# Substitutions in a nanobody against pilus assembly protein HicB

Target, the bacterial pilus assembly protein HicB: MDRYIYVAIFTKENDAYNITFPDLPGCYTYGATIEEAYNMAKEALELHLYGMEEDGDEIPVPIAAESIKINDKNSFTTLIEAYMPLVRSQMLNKAVKKTLTIPKWLNDLAEEHNINFSQLLQDSLKNYLGVYDYKK

Starting nanobody: EVQLVESGGGVVQPGGSLRLSCAASGSIPNVIYMAWYRQAPGKQRELVALIYSNGSTLSADSVKGRFTISRVNAKDTVYLQMNSLRPEDTALYYCYMITSYSGRLSDYWGQGTLVTVSS

The predicted pose of the binder on its target:
Amino acid sequence: MDRYIYVAIFTKENDAYNITFPDLPGCYTYGATIEEAYNMAKEALELHLYGMEEDGDEIPVPIAAESIKINDKNSFTTLIEAYMPLVRSQMLNKAVKKTLTIPKWLNDLAEEHNINFSQLLQDSLKNYLGVYDYKK
Amino acid sequence: EVQLVESGGGVVQPGGSLRLSCAASGSIPNVIYMAWYRQAPGKQRELVALIYSNGSTLSADSVKGRFTISRVNAKDTVYLQMNSLRPEDTALYYCYMITSYSGRLSDYWGQGTLVTVSS
């Protein structure tokens, strides 16, 4: 199974967010802002599922999101997606070589500033695609 | 440290009822929710029901209308009322608690109590 969607429950506490996954006990995280919390929820889900796959665990069937009713002003639910081929590939830490061309004026300017082209390209790709580096 | 102790398991005929109890003890921080999970032989542990600190509840579809989770607010005790029991409800039932303290989450499991539904 390559794509999973689970409900995460966000609970606000002291201007930050606790995140739990009812279908996945032991999968939980925390974020200081809503944006950080969402990113942390995605990472936590992906790493938890990767560990289950590696251990040969049966992956739980998600609870229907519409059947969850949280009557708490500080809590809400959202759906978090995990795309496992990306996670598995990152865990292998494979590198590939790309040969590219750029305008000479831009290359010369970048070299004057000692730019690491590989790192800049990787950072730009991660930002554009909205993905994380699990091998930090 | 938090400790969870389940009780109330046993052997029951199909269609019967049981009431499980989970008592939490120790220095208990802010509880996000308590829950019951179950694990049948050869299967993965699955959610049965949970209850938030404010009393809101959630149950798995397989037990809706038959099982009810509840809590005693003056004690950190959670109950699972199980009615209309079926052979497929046979499992080890675990109490679970997840807490927050200073932005740090911690979870706790009980030892489990066995429920057997057999004719």
């Amino acid at each position: 199974m390559d794509r999973y969607i689970y409900v995460a429950i966000f609970t606000k506490e002291n201007d930050a967010y606790n995140i739990t996954f009812p279908d996945l006990p032991g999968c939980y995280t925390y974020g200081a802002t809503i944006e950080e919390a969402y990113n942390m929820a995605k990472e936590a889900l992906e790493l938890h599922l990767y560990g289950m796959e590696e251990d040969g665990d049966e992956i739980p069937v998600p609870i229907a999101a519409e059947s969850i009713k949280i009557n708490d002003k500080n809590s809400f639910t959202t759906l978090i997606e995990a795309y496992m081929p990306l996670v598995r590939s990152q865990m292998l830490n494979k590198a590939v070589k790309k040969t590219l061309t750029i305008p000479k004026w831009l290359n010369d300017l970048a070299e004057e500033h000692n730019i690491n082209f590989s790192q800049l390209l990787q950072d730009s790709l991660k930002n554009y695609l909205g993905v994380y580096d699990y091998k930090k | 440290e938090v400790q969870l102790v389940e009780s109330g398991g046993g052997v029951v005929q199909p269609g019967g009822s049981l009431r499980l109890s989970c008592a939490a003890s120790g220095s208990i921080p802010n509880v996000i929710y308590m829950a019951w999970y179950r694990q049948a032989p050869g299967k993965q542990r699955e959610l049965v029901a949970l209850i938030y600190s404010n009393g809101s509840t959630l149950s798995a579809d397989s037990v809706k209308g038959r099982f009810t989770i509840s809590r005693v607010n003056a004690k950190d005790t959670v109950y699972l009322q199980m009615n209309s029991l079926r052979p497929e409800d046979t499992a080890l039932y675990y109490c679970y608690m997840i807490t927050s303290y200073s932005g740090r989450l911690s979870d706790y499991w009980g030892q489990g109590t066995l429920v057997t539904v057999s004719s």

The site spans target strands carrying I9, T11, E13, N18, T20 and Y28 to Y30, and target loops carrying P22, P25, G26, E58, I63, I68, I70 and D72. Below, residues not marked as the target's belong to the binder. Numbering is sequential along each chain, with no antibody scheme.

Every structure and every effect on binding here is computed, and none is measured. Each mutant is made from the incumbent, the best design so far, and compared with it.

## D107→I

Problem. D107 in CDR3 lies against target Y28 and hydrogen-bonds to it. Is predicted binding enhanced by D107→I?

Solution. No, it is greatly diminished, and the mutant cannot be placed reliably. Isoleucine's side chain cannot hydrogen-bond, so a polar anchor is probably lost.

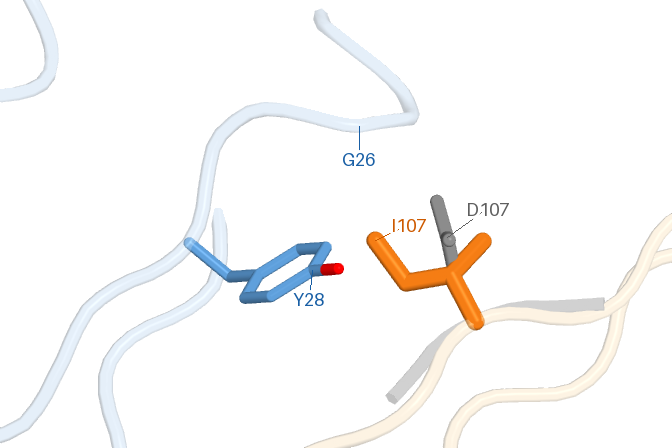
D107→I overlaid on the incumbent's pose, with the old side chain gray, the new one orange, and target G26 and Y28 blue. Dashes in these pictures mark polar contacts in a single prediction; the text follows the consensus of the predictions, so the two can differ.

## L105→M

Problem. L105 in CDR3 rests on target N18, Y28 and T29. Does L105→M give better predicted affinity than the incumbent has?

Solution. Yes, predicted affinity improves, and this mutant becomes the incumbent. M105 touches the same three residues, while Q44 gains target P60 and L47 loses target P22. Flexible, unbranched methionine may fit the strand surface more comfortably.

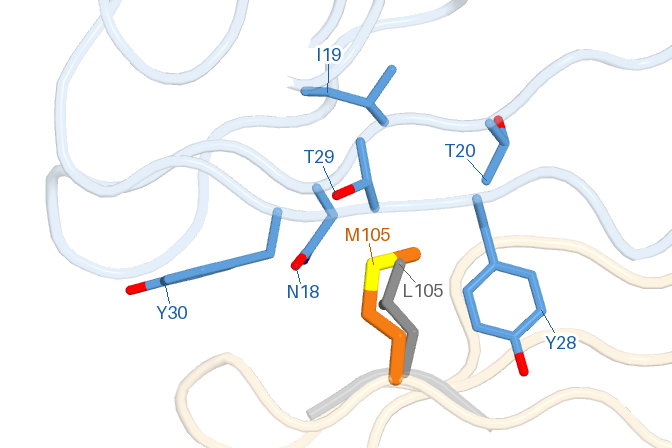
L105→M beside target N18, Y28 and T29.

## D107→S

Problem. D107 still touches and hydrogen-bonds to target Y28. Does D107→S weaken predicted binding?

Solution. Yes, severely. No dependable binding orientation emerges. Serine is polar but shorter and uncharged, which suggests that polarity alone cannot replace the carboxylate.

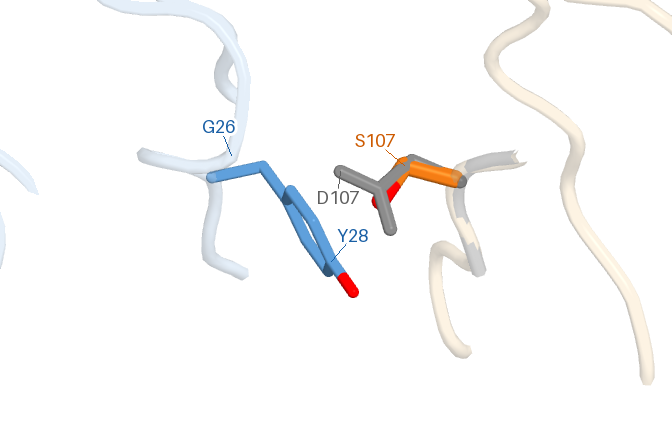
D107→S overlaid on the incumbent's pose near target G26 and Y28.

## I98→F

Problem. I98 in CDR3 sits against target T20 and Y28. Does I98→F weaken or strengthen the modelled association?

Solution. It weakens the modelled association sharply, leaving the binder's placement uncertain. A rigid ring is probably too large for the space isoleucine fills.

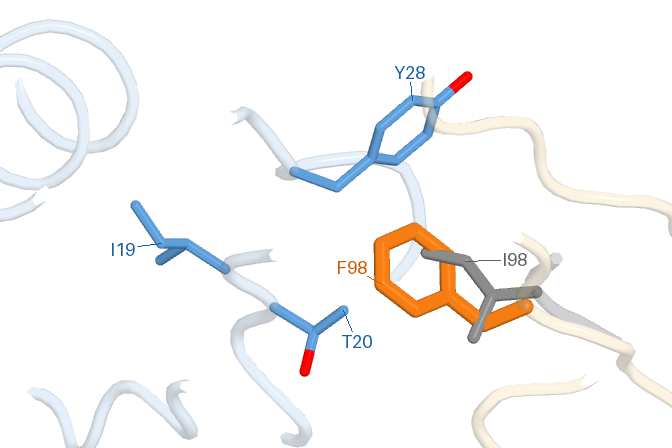
I98→F overlaid on the incumbent's pose near target I19, T20 and Y28.

## L58→R

Problem. L58 in CDR2 contacts target I68. Where does L58→R land relative to the incumbent?

Solution. Far below it in predicted binding, with no reliable arrangement of the complex. Arginine's charge is likely costly to bury against a hydrophobic loop residue.

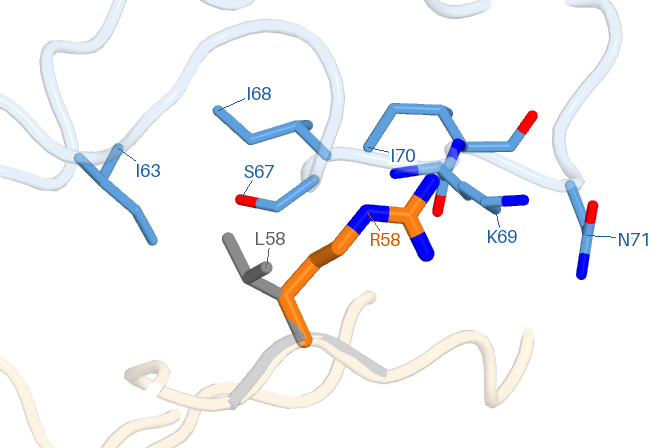
L58→R overlaid on the incumbent's pose near target I63, I68 and I70.

## Y96→W

Problem. Y96 in CDR3 leans on target P25 and hydrogen-bonds to the backbone of target G26. Is computed binding enhanced by Y96→W?

Solution. No, it is much diminished. W96 keeps the proline contact but loses the hydrogen bond, although Y33 gains one to target T20. Tyrosine's size and hydroxyl may suit this spot better than the bulkier indole.

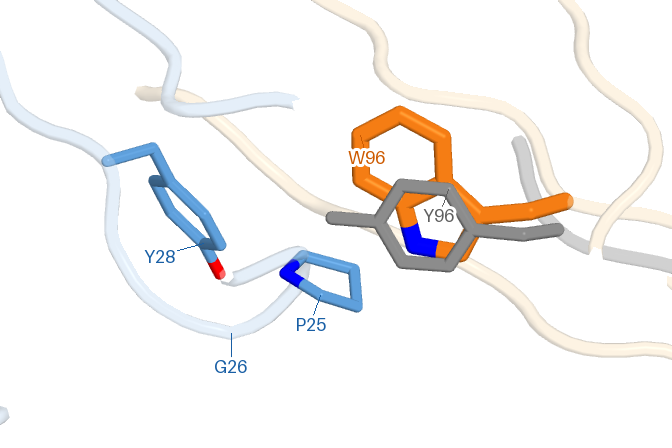
Y96→W beside target P25, G26 and Y28.

## G103→A

Problem. G103 in CDR3 only grazes target Y30. Does G103→A give better predicted affinity than the incumbent has?

Solution. No, predicted affinity is far poorer. A103 does settle against target Y30, but the hydrogen bonds from S100 to target N18 and from D107 to target Y28 disappear. The loop may need glycine's backbone freedom to position them.

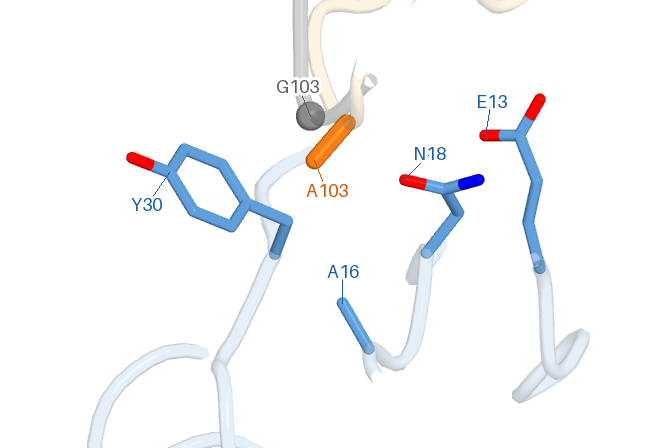
G103→A with target E13, N18 and Y30.

## D107→W

Problem. D107 meets target Y28 through both close contact and a hydrogen bond. Does D107→W weaken modelled binding?

Solution. Yes, greatly, and the mutant has no convincing placement. Tryptophan could in principle stack on tyrosine, but it adds bulk and removes a carboxylate that seems important here.

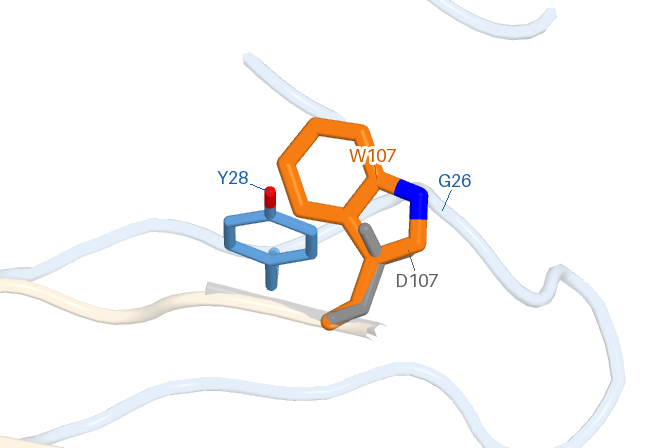
D107→W overlaid on the incumbent's pose near target G26 and Y28.

## Y52→L

Problem. Y52 in CDR2 lies against target I9 and I70. Does Y52→L weaken or strengthen the predicted association?

Solution. It strengthens the predicted association, and the incumbent now carries both L52 and M105. L52 keeps only target I70. N30 also loses its hydrogen bond to target E13, and Q44 its contact with target P60. These losses do not explain the gain, though a smaller aliphatic side chain may sit more easily beside isoleucine.

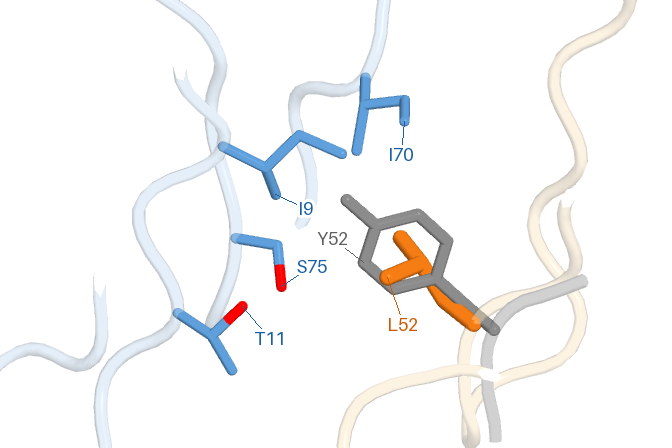
Y52→L with target I9, T11 and I70.

## S100→T

Problem. S100 in CDR3 hydrogen-bonds to target E13 and N18. Where does S100→T land relative to the incumbent?

Solution. Below it in predicted binding. T100 makes no consistent contact, and I32 loses target T11. Threonine keeps a hydroxyl, but its extra methyl may turn that group away from its partners.

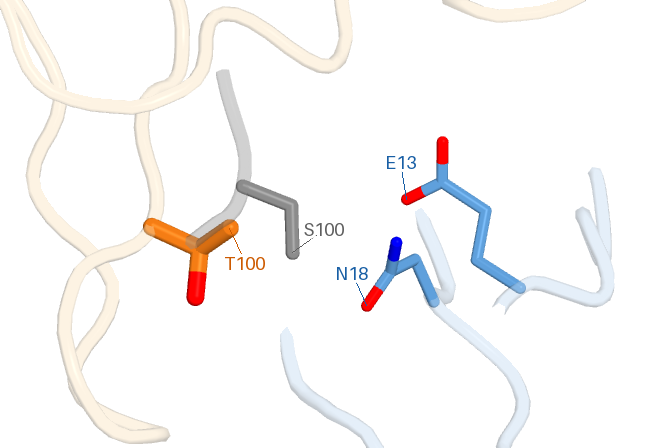
S100→T beside target E13 and N18.

## S102→H

Problem. S102 in CDR3 just brushes target E13. Is predicted binding enhanced by S102→H?

Solution. No, it is strongly diminished. H102 has no lasting contact with the target, and I98 loses target Y28. The effect may be indirect, through the shape of CDR3.

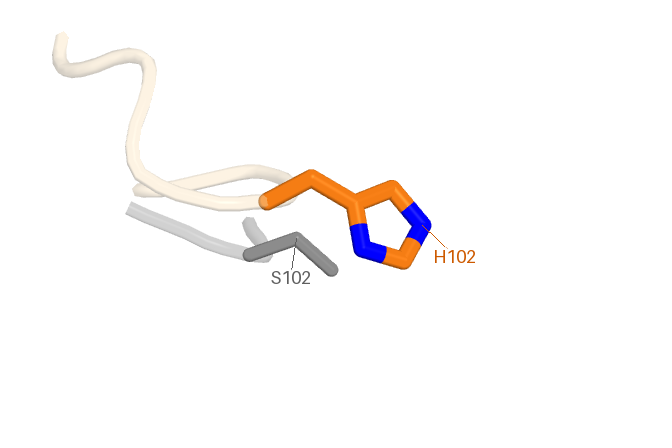
S102→H, with no target residue near enough to draw.

## Y96→D

Problem. In the present incumbent, Y96 rests on target P25. Does Y96→D give better computed affinity?

Solution. No, computed affinity is much poorer. D96 makes no stable contact. I98 loses target Y28, M105 loses target T29, and S100 loses its hydrogen bond to target N18. The tyrosine probably both covers the proline and helps seat CDR3.

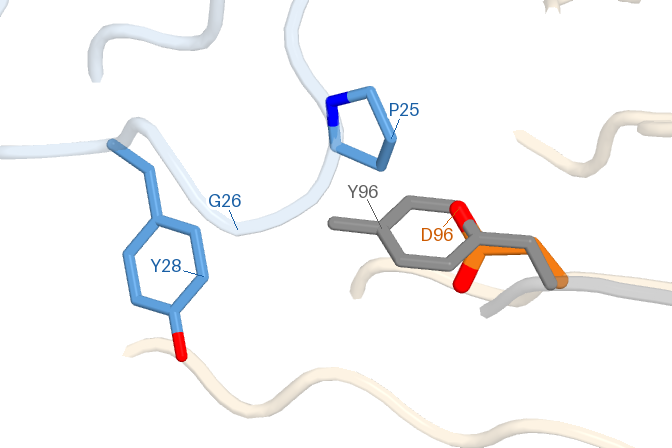
Y96→D with target P25, G26 and Y28.

## S56→R

Problem. S56 in CDR2 has no persistent target contact in the incumbent. Does S56→R weaken predicted binding?

Solution. Yes, by a wide margin, and the binder's orientation becomes uncertain. Serine's contacts offer no explanation. A long, charged side chain might crowd the nearby target loop.

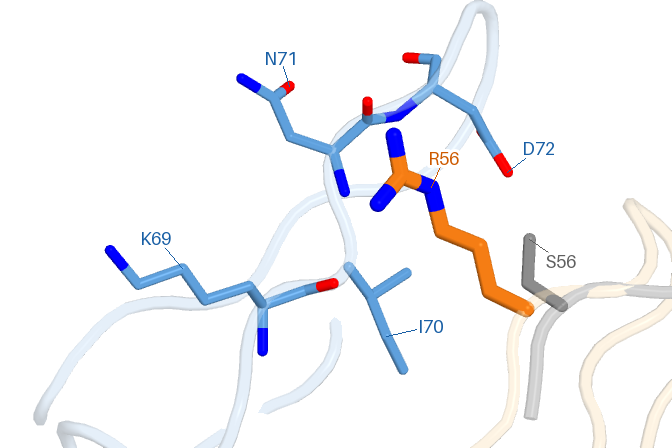
S56→R overlaid on the incumbent's pose near target K69, I70, N71 and D72.

## D107→T

Problem. D107 now hydrogen-bonds to the backbone of target G26 while touching target Y28. Does D107→T weaken or strengthen the computed association?

Solution. It greatly weakens the computed association, and no trustworthy complex results. With isoleucine, serine and tryptophan faring similarly, the likely requirement is aspartate's combination of charge, reach and hydrogen bonding.

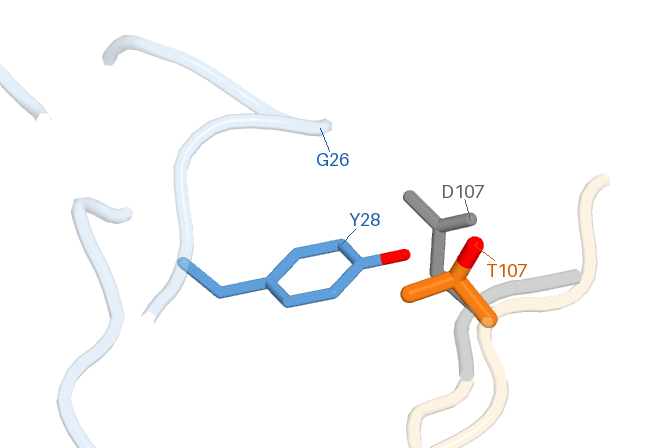
D107→T overlaid on the incumbent's pose near target G26 and Y28.

## Y33→A

Problem. Y33 in CDR1 presses against target T20. Where does Y33→A land relative to the incumbent?

Solution. Far below it in modelled binding. A33 holds no contact, and I32, L50 and I98 lose target T11, P22 and Y28, respectively. N30 and N54 gain hydrogen bonds to target E13 and S75, and L58 reaches target P22, without making up the loss. Removing the ring probably lets the interface shift.

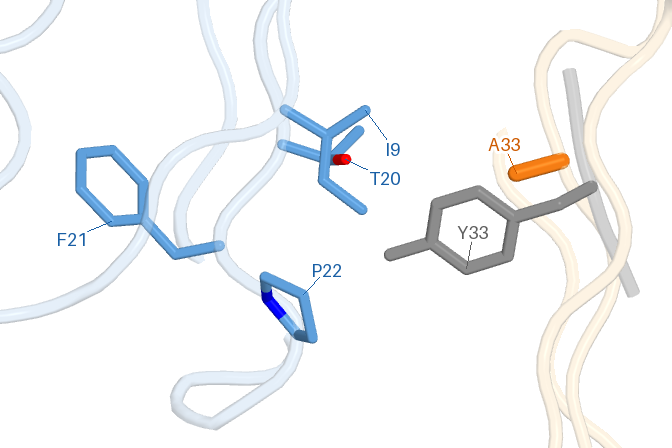
Y33→A with target I9, T20 and P22.

## S102→N

Problem. S102 makes only glancing contact with target E13. Is modelled binding enhanced by S102→N?

Solution. No, it is heavily diminished. N102 finds no regular partner, while N30 regains its hydrogen bond to target E13. The contacts do not explain the drop. As with histidine, the loop may tolerate a larger residue poorly.

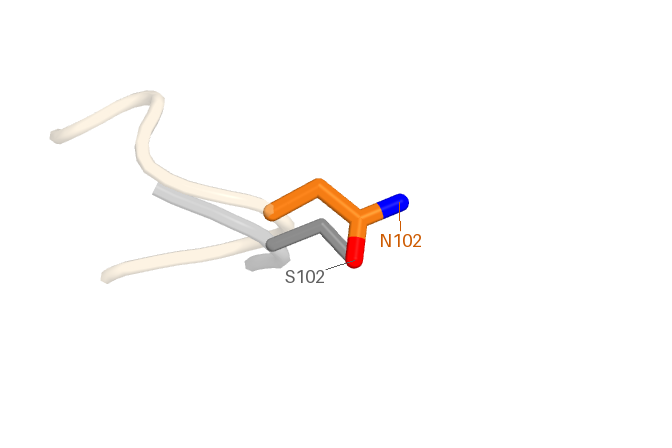
S102→N, with no target residue close enough to show.

## I98→W

Problem. I98 contacts both target T20 and target Y28. Does I98→W give better expected affinity than the incumbent has?

Solution. No, expected affinity is far poorer, and the mutant cannot be positioned with confidence. Together with phenylalanine, this suggests too little room for an aromatic ring.

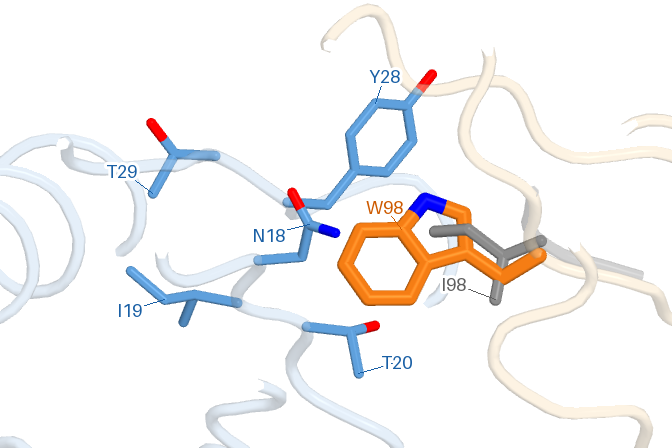
I98→W overlaid on the incumbent's pose near target N18, T20 and Y28.

## S100→Y

Problem. S100 links target E13 and N18 through hydrogen bonds. Does S100→Y weaken predicted binding?

Solution. Yes, drastically. Y100 loses both bonds and merely skims target N18, while I32 loses target T11. Tyrosine probably holds its hydroxyl too far out, so, like threonine, it misses serine's geometry.

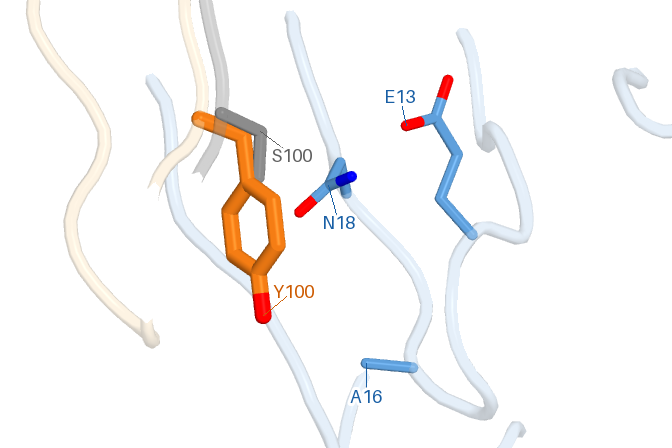
S100→Y with target E13, A16 and N18.

## The design with Y52→L and L105→M

The best design overall carries these two substitutions. Its predicted binding is far better than the starting nanobody's, and its interface is modelled with confidence.

Final nanobody: EVQLVESGGGVVQPGGSLRLSCAASGSIPNVIYMAWYRQAPGKQRELVALILSNGSTLSADSVKGRFTISRVNAKDTVYLQMNSLRPEDTALYYCYMITSYSGRMSDYWGQGTLVTVSS

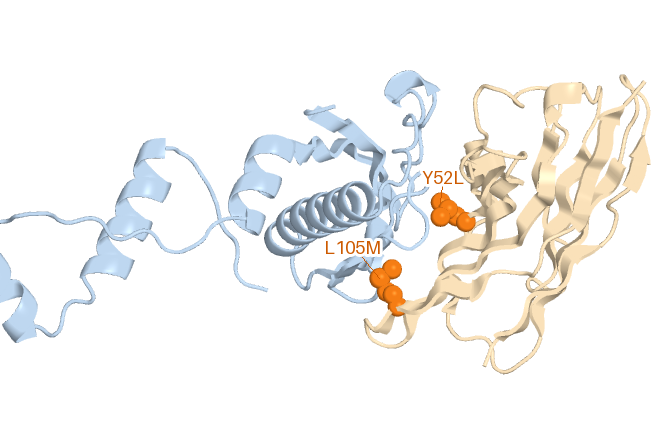
The final complex, with the target pale blue, the binder pale orange, and the side chains from Y52→L and L105→M as orange spheres.

## What this target wants from a binder

The predictions favor a closely fitted CDR3. They prefer tyrosine at 96 over target P25, compact isoleucine at 98 against target T20 and Y28, and serine at 100 bonding to target E13 and N18. Flexible methionine suits 105, across target N18, Y28 and T29, and aspartate suits 107, beside target G26 and Y28.

Outside CDR3, they favor the ring of Y33 on target T20, leucine at 52 on target I70, and leucine at 58 on target I63 and I68. Framework Y37 and W109 also contact target P25, though no mutant tests them.

The predictions argue against aromatic bulk at 98, arginine at 56 or 58, trimming Y33, and replacing Y96, S100 or D107. They also favor keeping S102 and G103 small: a position that scarcely meets the target is not necessarily free to change.